Side-chain requirements for a nanobody against a short-chain dehydrogenase

A protein surface that mixes nonpolar and charged groups poses a problem of balance, because a binder must cover the former without depriving the latter of water or a hydrogen-bond partner. The site considered here, on a short-chain dehydrogenase from Pseudomonadota, is such a surface, formed by helices and their neighbouring strands and loops.

The target sequence is: MKNSEKKTVVVTGAAGGMGQAICRKFTANGYFVVAGDANQERLIATTDELNRIDQTALAKHGDLRSKAYCEDLIDTAISLTGRLDALVNNAGVITRGTILETSDEDWERTFDINLKSIFYTCRRAVAFMKDHGGGSIVNISSTWGIYPGPTHAAYCASKAAVATFSKCLGRDHAGDGIRINAVCPGEIDTPMLRSGFVHRGFDPDTAVAELSKSNPLGRLGAPEDIADAVYFLSSDAARFIAGTALEVAGAKAVY

The starting binder is this nanobody: EVQLVESGGGLVQPGGSLTLSCAASGSTISKAGLAWYRQAPGKKRELVAGILDSGDTVYADSVKGRFTISRDNAKNSVYLQMNSLRAEDTAVYYCAVTKTGEKYKIHWGQGTLVTVSS

Modelled complex:
């Protein structure tokens, strides 16, 4: 009888709407998941669900502004399983405001989480993957990193940097057997999106329905649409795809 | 440089039990990830079980519920309790220590043979 080798993925922002779908997609495809998030309660709930039948995930709570935590996510996967086949940098924060409304702390927090954390995790992952048979990295950017939206300069700039950074790494490390790509989501129906409508006094079903009309495919993306794209880019089916920034947005242009 | 010596292998009937031990010397393992791997003839080396300094573990699907990894940092050792052994568990078993940092290095023992034969 043959024994199969289980692959290992690190996912940041794992307790968020897209992060949960990404983790489910990878566990459904036989990966062991090291799941990182700042929200400990939601992270434990997420990994408990993934582990309902078999142990397929490990929760690693922490703050992505910490260099030590970013590196520890990568080191944990390698120390536990002896391998790192994929990294998904999904964590991010939205920072609202014009340039006049954006404080130094807002700017620093945005770049620390959306970009600097990715620098730390990627550098650590590449150092391992280069000498251990390669791997795949997917960084979550945004369509606003390509077609910026209004009054979100810090966010848009940070996501544009993620896309360019991913292209640079894809060029630099393809020869090391490491494929590095970005995914640029459009508007995705998540509990966060819906609770934002509720907070602003809108009925979330009506607001989602109206927003869906603006999408050429007639709906918002689901977290699973992003998870499918992320997994595809991480799979052997994407073996000739490196250094791309893939839009997953239903053909909706920035308005 | 850490050196790893496995012991406890041998011939056992299906359904039997064995305990593998791995003693480390030349460096402490108290903060390292520890693991057992196995390699059957003509097959790739595969992870059997891993354990972190936190106590968190992972097991290969084929051994879940039957095998238990443990560590004793005071004795600089890692153990694998193998119960309900099956013919497909026949392999050379390797102890491994993963050190992290600027360069990743996995240190391997020499291996101990486990043969499960009816």
């Amino acid at each position: 009888m043959k024994n199969s080798e289980k692959k290992t993925v690190v996912v940041t922002g794992a307790a968020g709407g897209m992060g949960q779908a990404i983790c489910r997609k990878f566990t459904a495809n036989g990966y062991f998941v090291v799941a990182g998030d700042a929200n400990q309660e939601r992270l434990i709930a997420t990994t408990d669900e993934l582990n309902r039948i078999d142990q397929t995930a490990l929760a690693k709570h922490g703050d992505l502004r910490s260099k030590a935590y970013c590196e520890d996510l990568i080191d944990t996967a390698i120390s536990l399983t002896g391998r790192l086949d994929a990294l998904v940098n999904n964590a991010g924060v939205i920072t609202r405001g014009t340039i006049l409304e954006t404080s130094d702390e807002d700017w620093e927090r945005t770049f620390d989480i959306n970009l600097k954390s990715i620098f730390y995790t990627c550098r650590r992952a590449v150092a391992f993957m280069k000498d251990h048979g390669g791997g795949s990295i997917v960084n979550i950017s945004s369509t606003w990193g390509i077609y910026p939206g209004p009054t979100h300069a810090a966010y848009c700039a940070s996501k544009a940097a993620v896309a360019t950074f991913s292209k640079c790494l894809g060029r630099d490390h393809a020869g090391d057997g490491i494929r590095i790509n970005a995914v640029c989501p459009g508007e995705i129906d998540t509990p966060m999106l819906r609770s934002g409508f509720v907070h602003r006094g809108f009925d979330p079903d009506t607001a989602v329905a109206e927003l869906s009309k603006s999408n050429p495919l007639g709906r918002l993306g689901a977290p699973e649409d992003i998870a499918d794209a992320v997994y595809f880019l991480s799979s052997d089916a994407a073996r000739f795809i490196a250094g791309t920034a893939l839009e997953v947005a239903g053909a909706k242009a920035v308005y | 440089e850490v050196q790893l010596v496995e012991s406890g292998g041998g011939l056992v009937q299906p359904g039997g039990s064995l305990t593998l031990s791995c003693a480390a010397s030349g460096s402490t393992i108290s903060k390292a990830g520890l693991a057992w791997y196995r390699q059957a003839p003509g097959k790739k080396r595969e992870l059997v079980a891993g354990i972190l300094d936190s106590g968190d573990t992972v097991y290969a699907d084929s051994v879940k519920g039957r095998f238990t990894i443990s560590r004793d940092n005071a004795k600089n050792s890692v153990y694998l309790q193998m119960n309900s052994l099956r013919a497909e568990d026949t392999a050379v078993y390797y102890c491994a220590v993963t050190k992290t940092g600027e360069k990743y290095k996995i240190h391997w023992g020499q291996g101990t043979l486990v043969t499960v034969s009816s």

All structures and binding outcomes described here are computed predictions, not measurements. Residues are numbered sequentially along each chain, without an antibody numbering scheme.

In the starting model, binder L47, L52 and V58 cover target F32, S79, L80 and T81. In the binder's CDR3 loop, T98, T100 and Y104 lie along target D75, I78 and S79, with the tyrosine also reaching target R124 and F128. Binder D61 forms a salt bridge with target K6. Each trial makes one swap in the binder and is compared with the best design so far.

The first trial, D53S, alters a CDR2 aspartate that has no lasting contact with the target. Under this swap, the interface is predicted to become much weaker. The variant cannot be placed reliably, and the starting design is retained. The contacts do not explain the loss, although the aspartate may help to shape its loop.

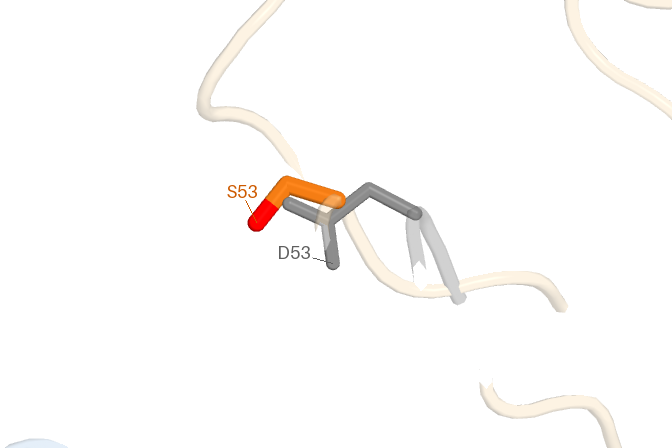
Binder swap D53S is shown with the old side chain in gray and the new in orange, while no target residue, otherwise blue, is near enough to appear. Throughout, dashed lines are the polar contacts of just the one model drawn; the text counts only contacts that most of the models share.

G101M adds a side chain to a CDR3 glycine that grazes target R124. It makes predicted binding weaker and is set aside. The model settles on no clear arrangement, perhaps because a long nonpolar side chain is poorly accommodated beside the charged arginine.

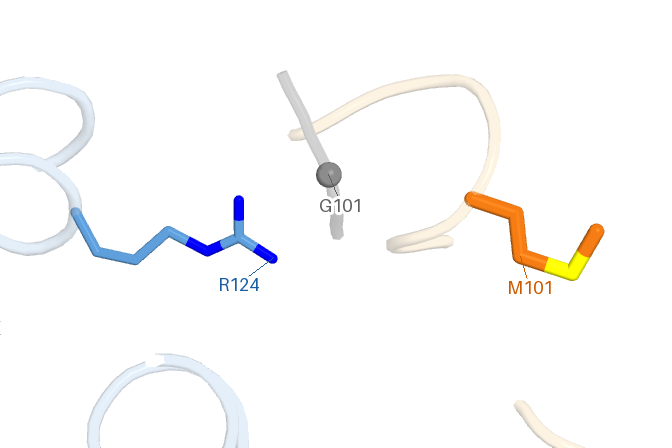
G101M is laid onto the earlier design's pose, beside target R124.

T100V replaces a CDR3 threonine that rests against target D75. For this variant, modelled binding improves, and it becomes the best design so far. Valine keeps the contact with D75, while binder V58 gains one with target T81. Valine and threonine are similar in shape, so a methyl group probably suits this face of the helix better than a hydroxyl that makes no hydrogen bond to the target.

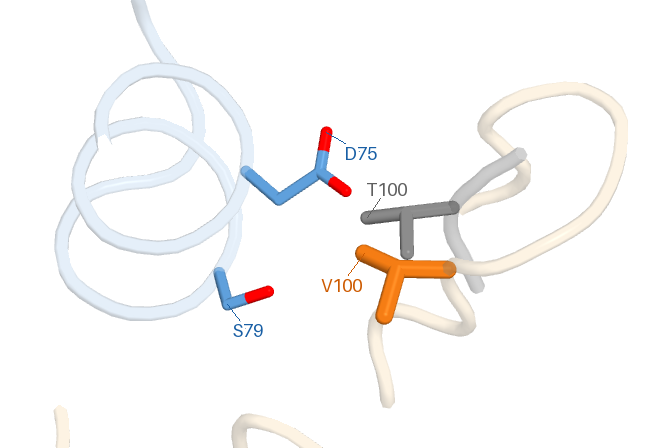
T100V is shown with target D75 and S79.

I106S changes a CDR3 isoleucine in marginal contact with target G82. The interface is expected to become much weaker, so isoleucine stays. No dependable complex emerges. So small a contact hardly accounts for the effect, and the isoleucine may instead support the conformation of CDR3.

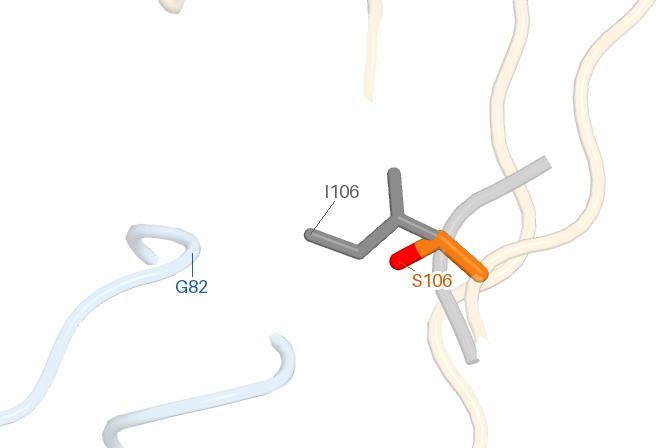
I106S is shown with target G82.

D56N substitutes an amide for the carboxylate of a CDR2 residue lying against target L58. It makes computed binding much weaker and is dropped. The binder's position becomes uncertain. Since size is nearly preserved, the charge or hydrogen-bonding pattern of aspartate seems to matter, though contact with a leucine does not reveal why.

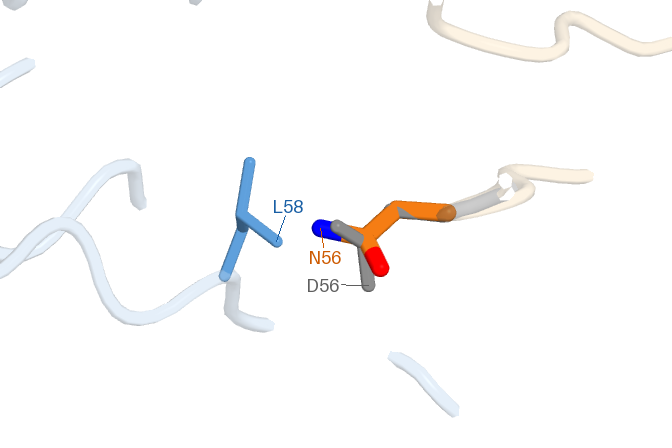
D56N is superimposed on the earlier pose, next to target L58.

G101D returns to the glycine at the edge of target R124. For this variant, predicted binding persists essentially unchanged, and glycine is kept. The aspartate finds no stable partner on the target, and binder Y104 loses its packing against R124. Position 101 thus appears to tolerate a short acid better than methionine, but a nearby opposite charge does not guarantee a salt bridge.

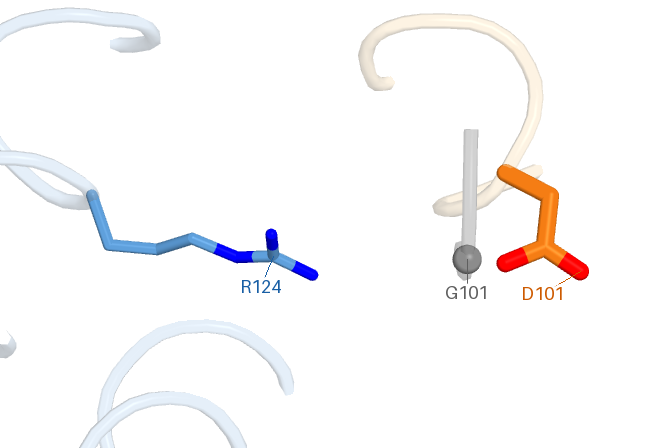
G101D is shown with target R124.

G50W puts an indole ring on a CDR2 glycine that lightly contacts target L80. Under this swap, the modelled interface becomes much weaker, and the best design so far stands. No reliable binding geometry remains. A likely reason is that the target helix approaches too closely to leave room for the ring.

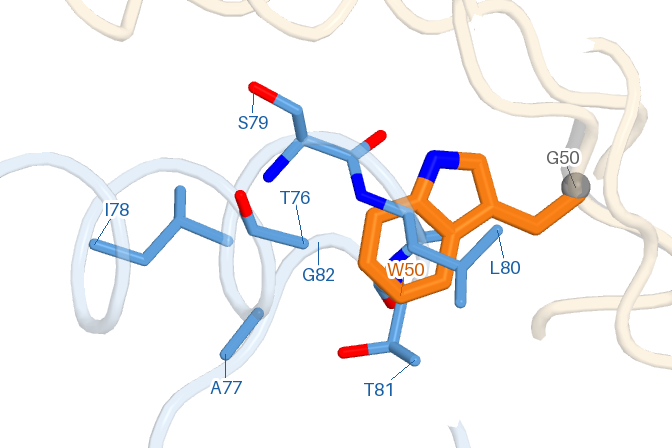
G50W is laid onto the earlier pose, with target residues T76 through G82.

G50I places a smaller, branched side chain on the same glycine near target L80. It also makes predicted binding much weaker and is discarded. The complex is again poorly defined. Together, the two swaps suggest that glycine is useful here for the space it leaves, even beside a nonpolar target residue.

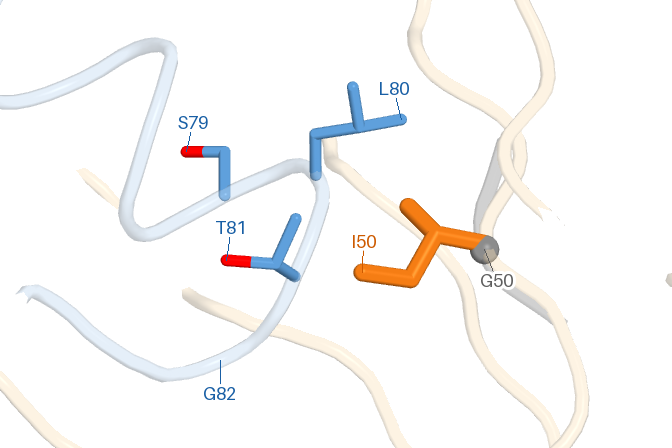
G50I is laid onto the earlier pose, with target S79, L80, T81 and G82.

L52Y exchanges the CDR2 leucine that sits against target S79 and L80. For this variant, computed binding deteriorates sharply, so leucine remains. The model finds no convincing placement, possibly because a long, rigid phenol cannot occupy the space that leucine fills.

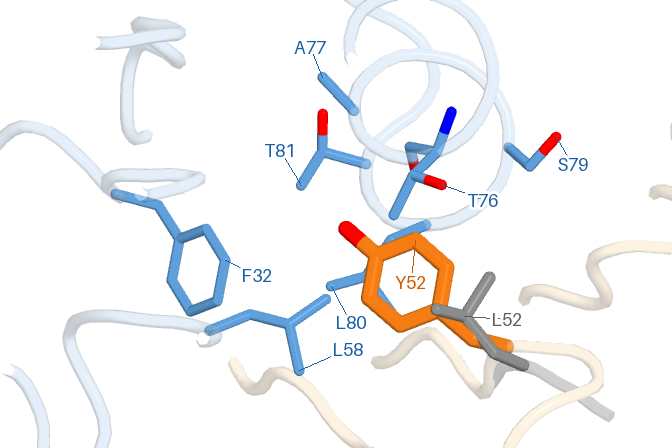
L52Y is overlaid on the earlier pose, among target residues including F32, L58, S79 and L80.

Y104S shortens the CDR3 tyrosine that hydrogen-bonds to target D75 and R124 and lies against both, as well as I78 and F128. The interface is predicted to become much weaker, and the swap is not kept. The variant has no well-defined bound position. Serine retains a hydroxyl, but presumably can neither reach the polar partners nor cover the nonpolar ones.

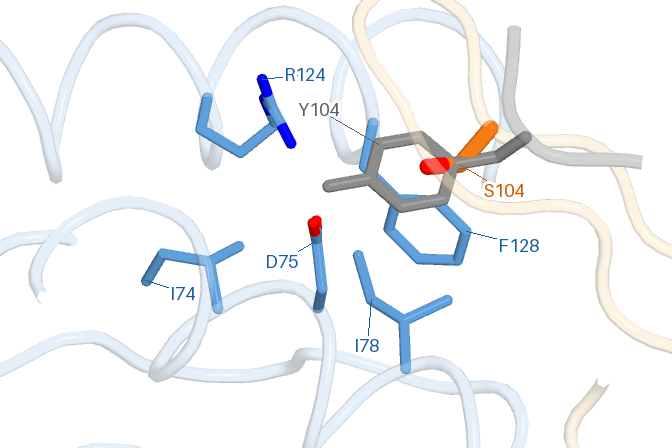
Y104S is shown with target I74, D75, I78, R124 and F128.

L34V trims a CDR1 leucine that only brushes target S79. It makes modelled binding much weaker, leaving the best design so far unchanged. No trustworthy pose results. The slight contact offers little explanation, and the leucine may matter mainly for packing within the nanobody.

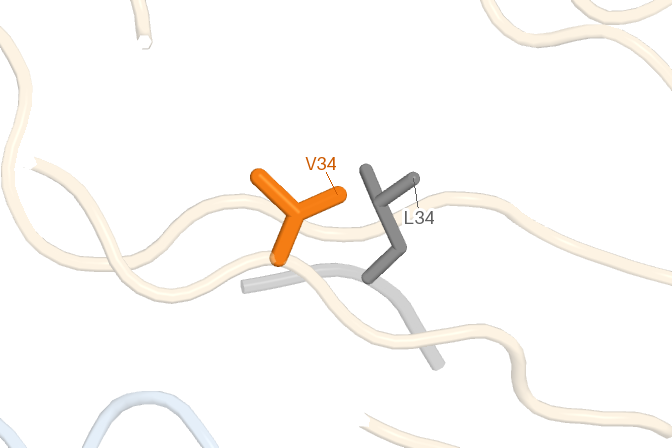
L34V is shown with no target residue close enough to be drawn.

L52F puts a phenyl ring in place of the leucine against target S79 and L80. For this variant, binding is expected to deteriorate greatly, and leucine is kept. The binder again lacks a settled position. Because phenylalanine has no hydroxyl, the aromatic bulk it shares with tyrosine is the more likely obstacle.

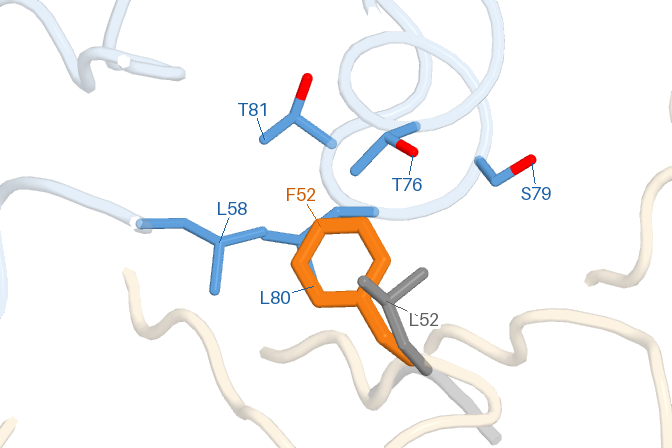
L52F is overlaid on the earlier pose, with target L58, T76, S79, L80 and T81.

D56R reverses the charge of the CDR2 aspartate beside target L58. Under this swap, the computed interface becomes much weaker, and aspartate is retained. The model cannot position the binder with confidence. Both arginine and asparagine remove the carboxylate, which supports the inference that this group is needed, although its role remains unclear.

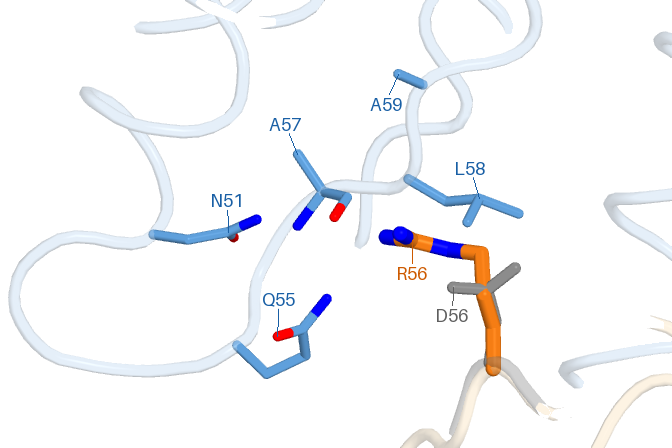
D56R is laid onto the earlier pose, with target N51, Q55, A57, L58 and A59.

V100I adds one carbon to the CDR3 valine resting against target D75. It makes predicted binding weaker, so valine stays. Isoleucine loses the contact with D75 and only skims target S79. Taken with the earlier threonine, this suggests that the position prefers a nonpolar side chain of about valine's size.

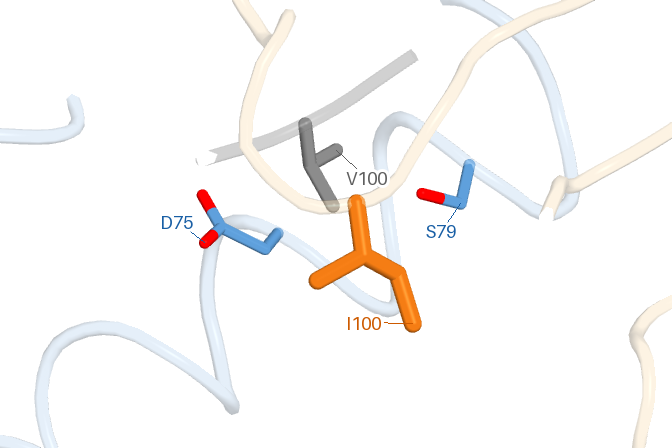
V100I is shown with target D75 and S79.

T98R introduces a long, positively charged side chain in place of the CDR3 threonine lying against target I78 and S79. For this variant, modelled binding improves greatly, and it becomes the best design so far. Arginine hydrogen-bonds to the backbone of target S79, L80 and T81 and rests against T81 and G82. These residues lie where a helix ends, and the exposed carbonyl oxygens there probably make good partners for a positive group with several hydrogen-bond donors. The rest of the interface also adjusts. Binder G33 gains a backbone hydrogen bond to target S79, and binder V100 adds contacts with target I78 and S79. Binder Y104 gives up its hydrogen bonds to target D75 and R124 and its packing against R124, a loss that the gains appear to outweigh.

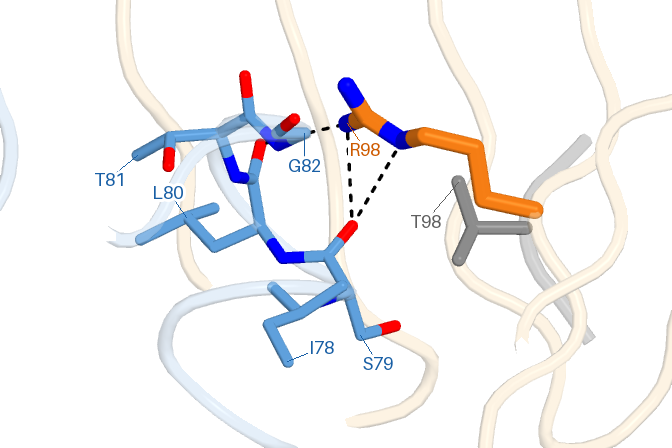
T98R is shown with target I78, S79, L80, T81 and G82.

Y59L replaces a CDR2 tyrosine that has no persistent contact with the target. Under this swap, the predicted interface becomes neither appreciably stronger nor weaker, and tyrosine is kept. Leucine does not engage the target either, consistent with a side chain that lies outside the interface.

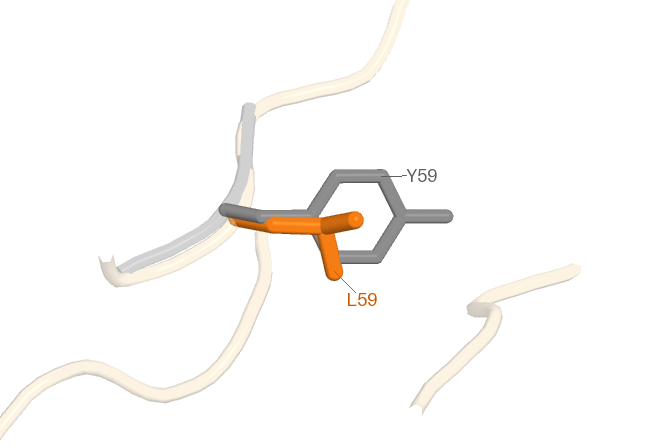
Y59L is shown with no target residue near enough to be drawn.

L52Y is tried again, now in the design carrying R98, where the leucine still lies against target S79 and L80. It makes computed binding much weaker and is rejected. Once more no clear complex forms, suggesting that the new hydrogen bonds cannot make up for a ring that fits poorly at this position.

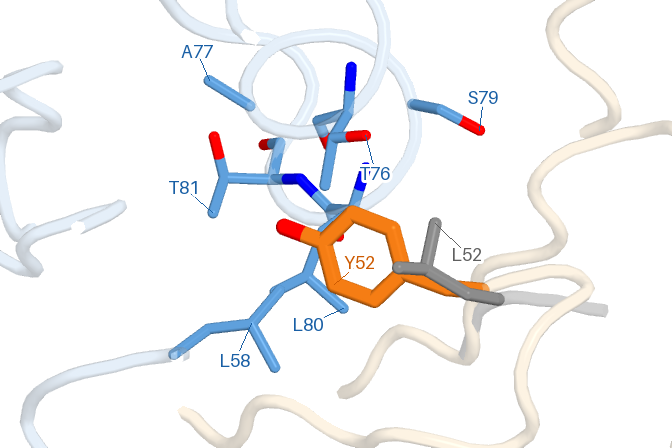
L52Y is laid onto the pose of the R98 design, with target L58, T76, A77, S79, L80 and T81.

The best design overall is T98R+V100 in CDR3, reached from the starting nanobody by the swaps T100V+T98R. It is predicted to bind far better than the start, and its interface is modelled with confidence.

Its sequence is: EVQLVESGGGLVQPGGSLTLSCAASGSTISKAGLAWYRQAPGKKRELVAGILDSGDTVYADSVKGRFTISRDNAKNSVYLQMNSLRAEDTAVYYCAVRKVGEKYKIHWGQGTLVTVSS

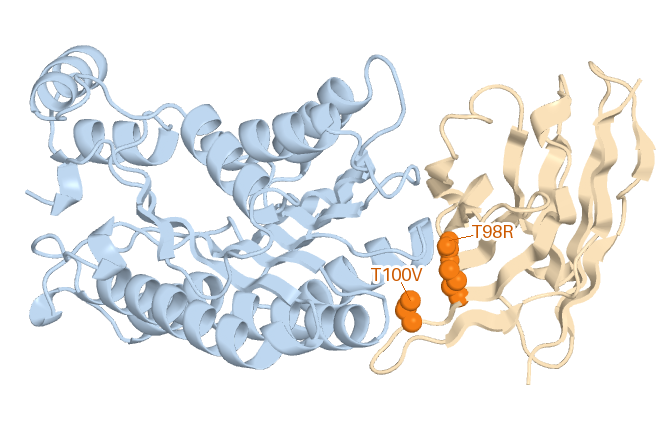
The final complex is shown with the target in pale blue, the binder in pale orange and the side chains changed by T100V+T98R as orange spheres.

The predictions favor a binder that fits closely around the end of the target helix running through D75 to T81. In the binder's CDR3, they favor arginine at 98 to bond with the target backbone, a compact nonpolar valine at 100, and tyrosine at 104. That tyrosine finishes against target I78, F128 and H132 without its earlier hydrogen bonds, so its ring may matter more than its hydroxyl. Binder L47, L52 and V58 cover the patch around target F32, L80 and T81, and binder D61 pairs with target K6, although of these only position 52 is tested.

The predictions disfavor bulky side chains at binder position 50, aromatic rings at 52, isoleucine at 100, methionine at 101 and loss of the aspartate at 56. They also favor keeping binder L34, D53 and I106, which shows that a residue with little or no target contact is not necessarily free to change.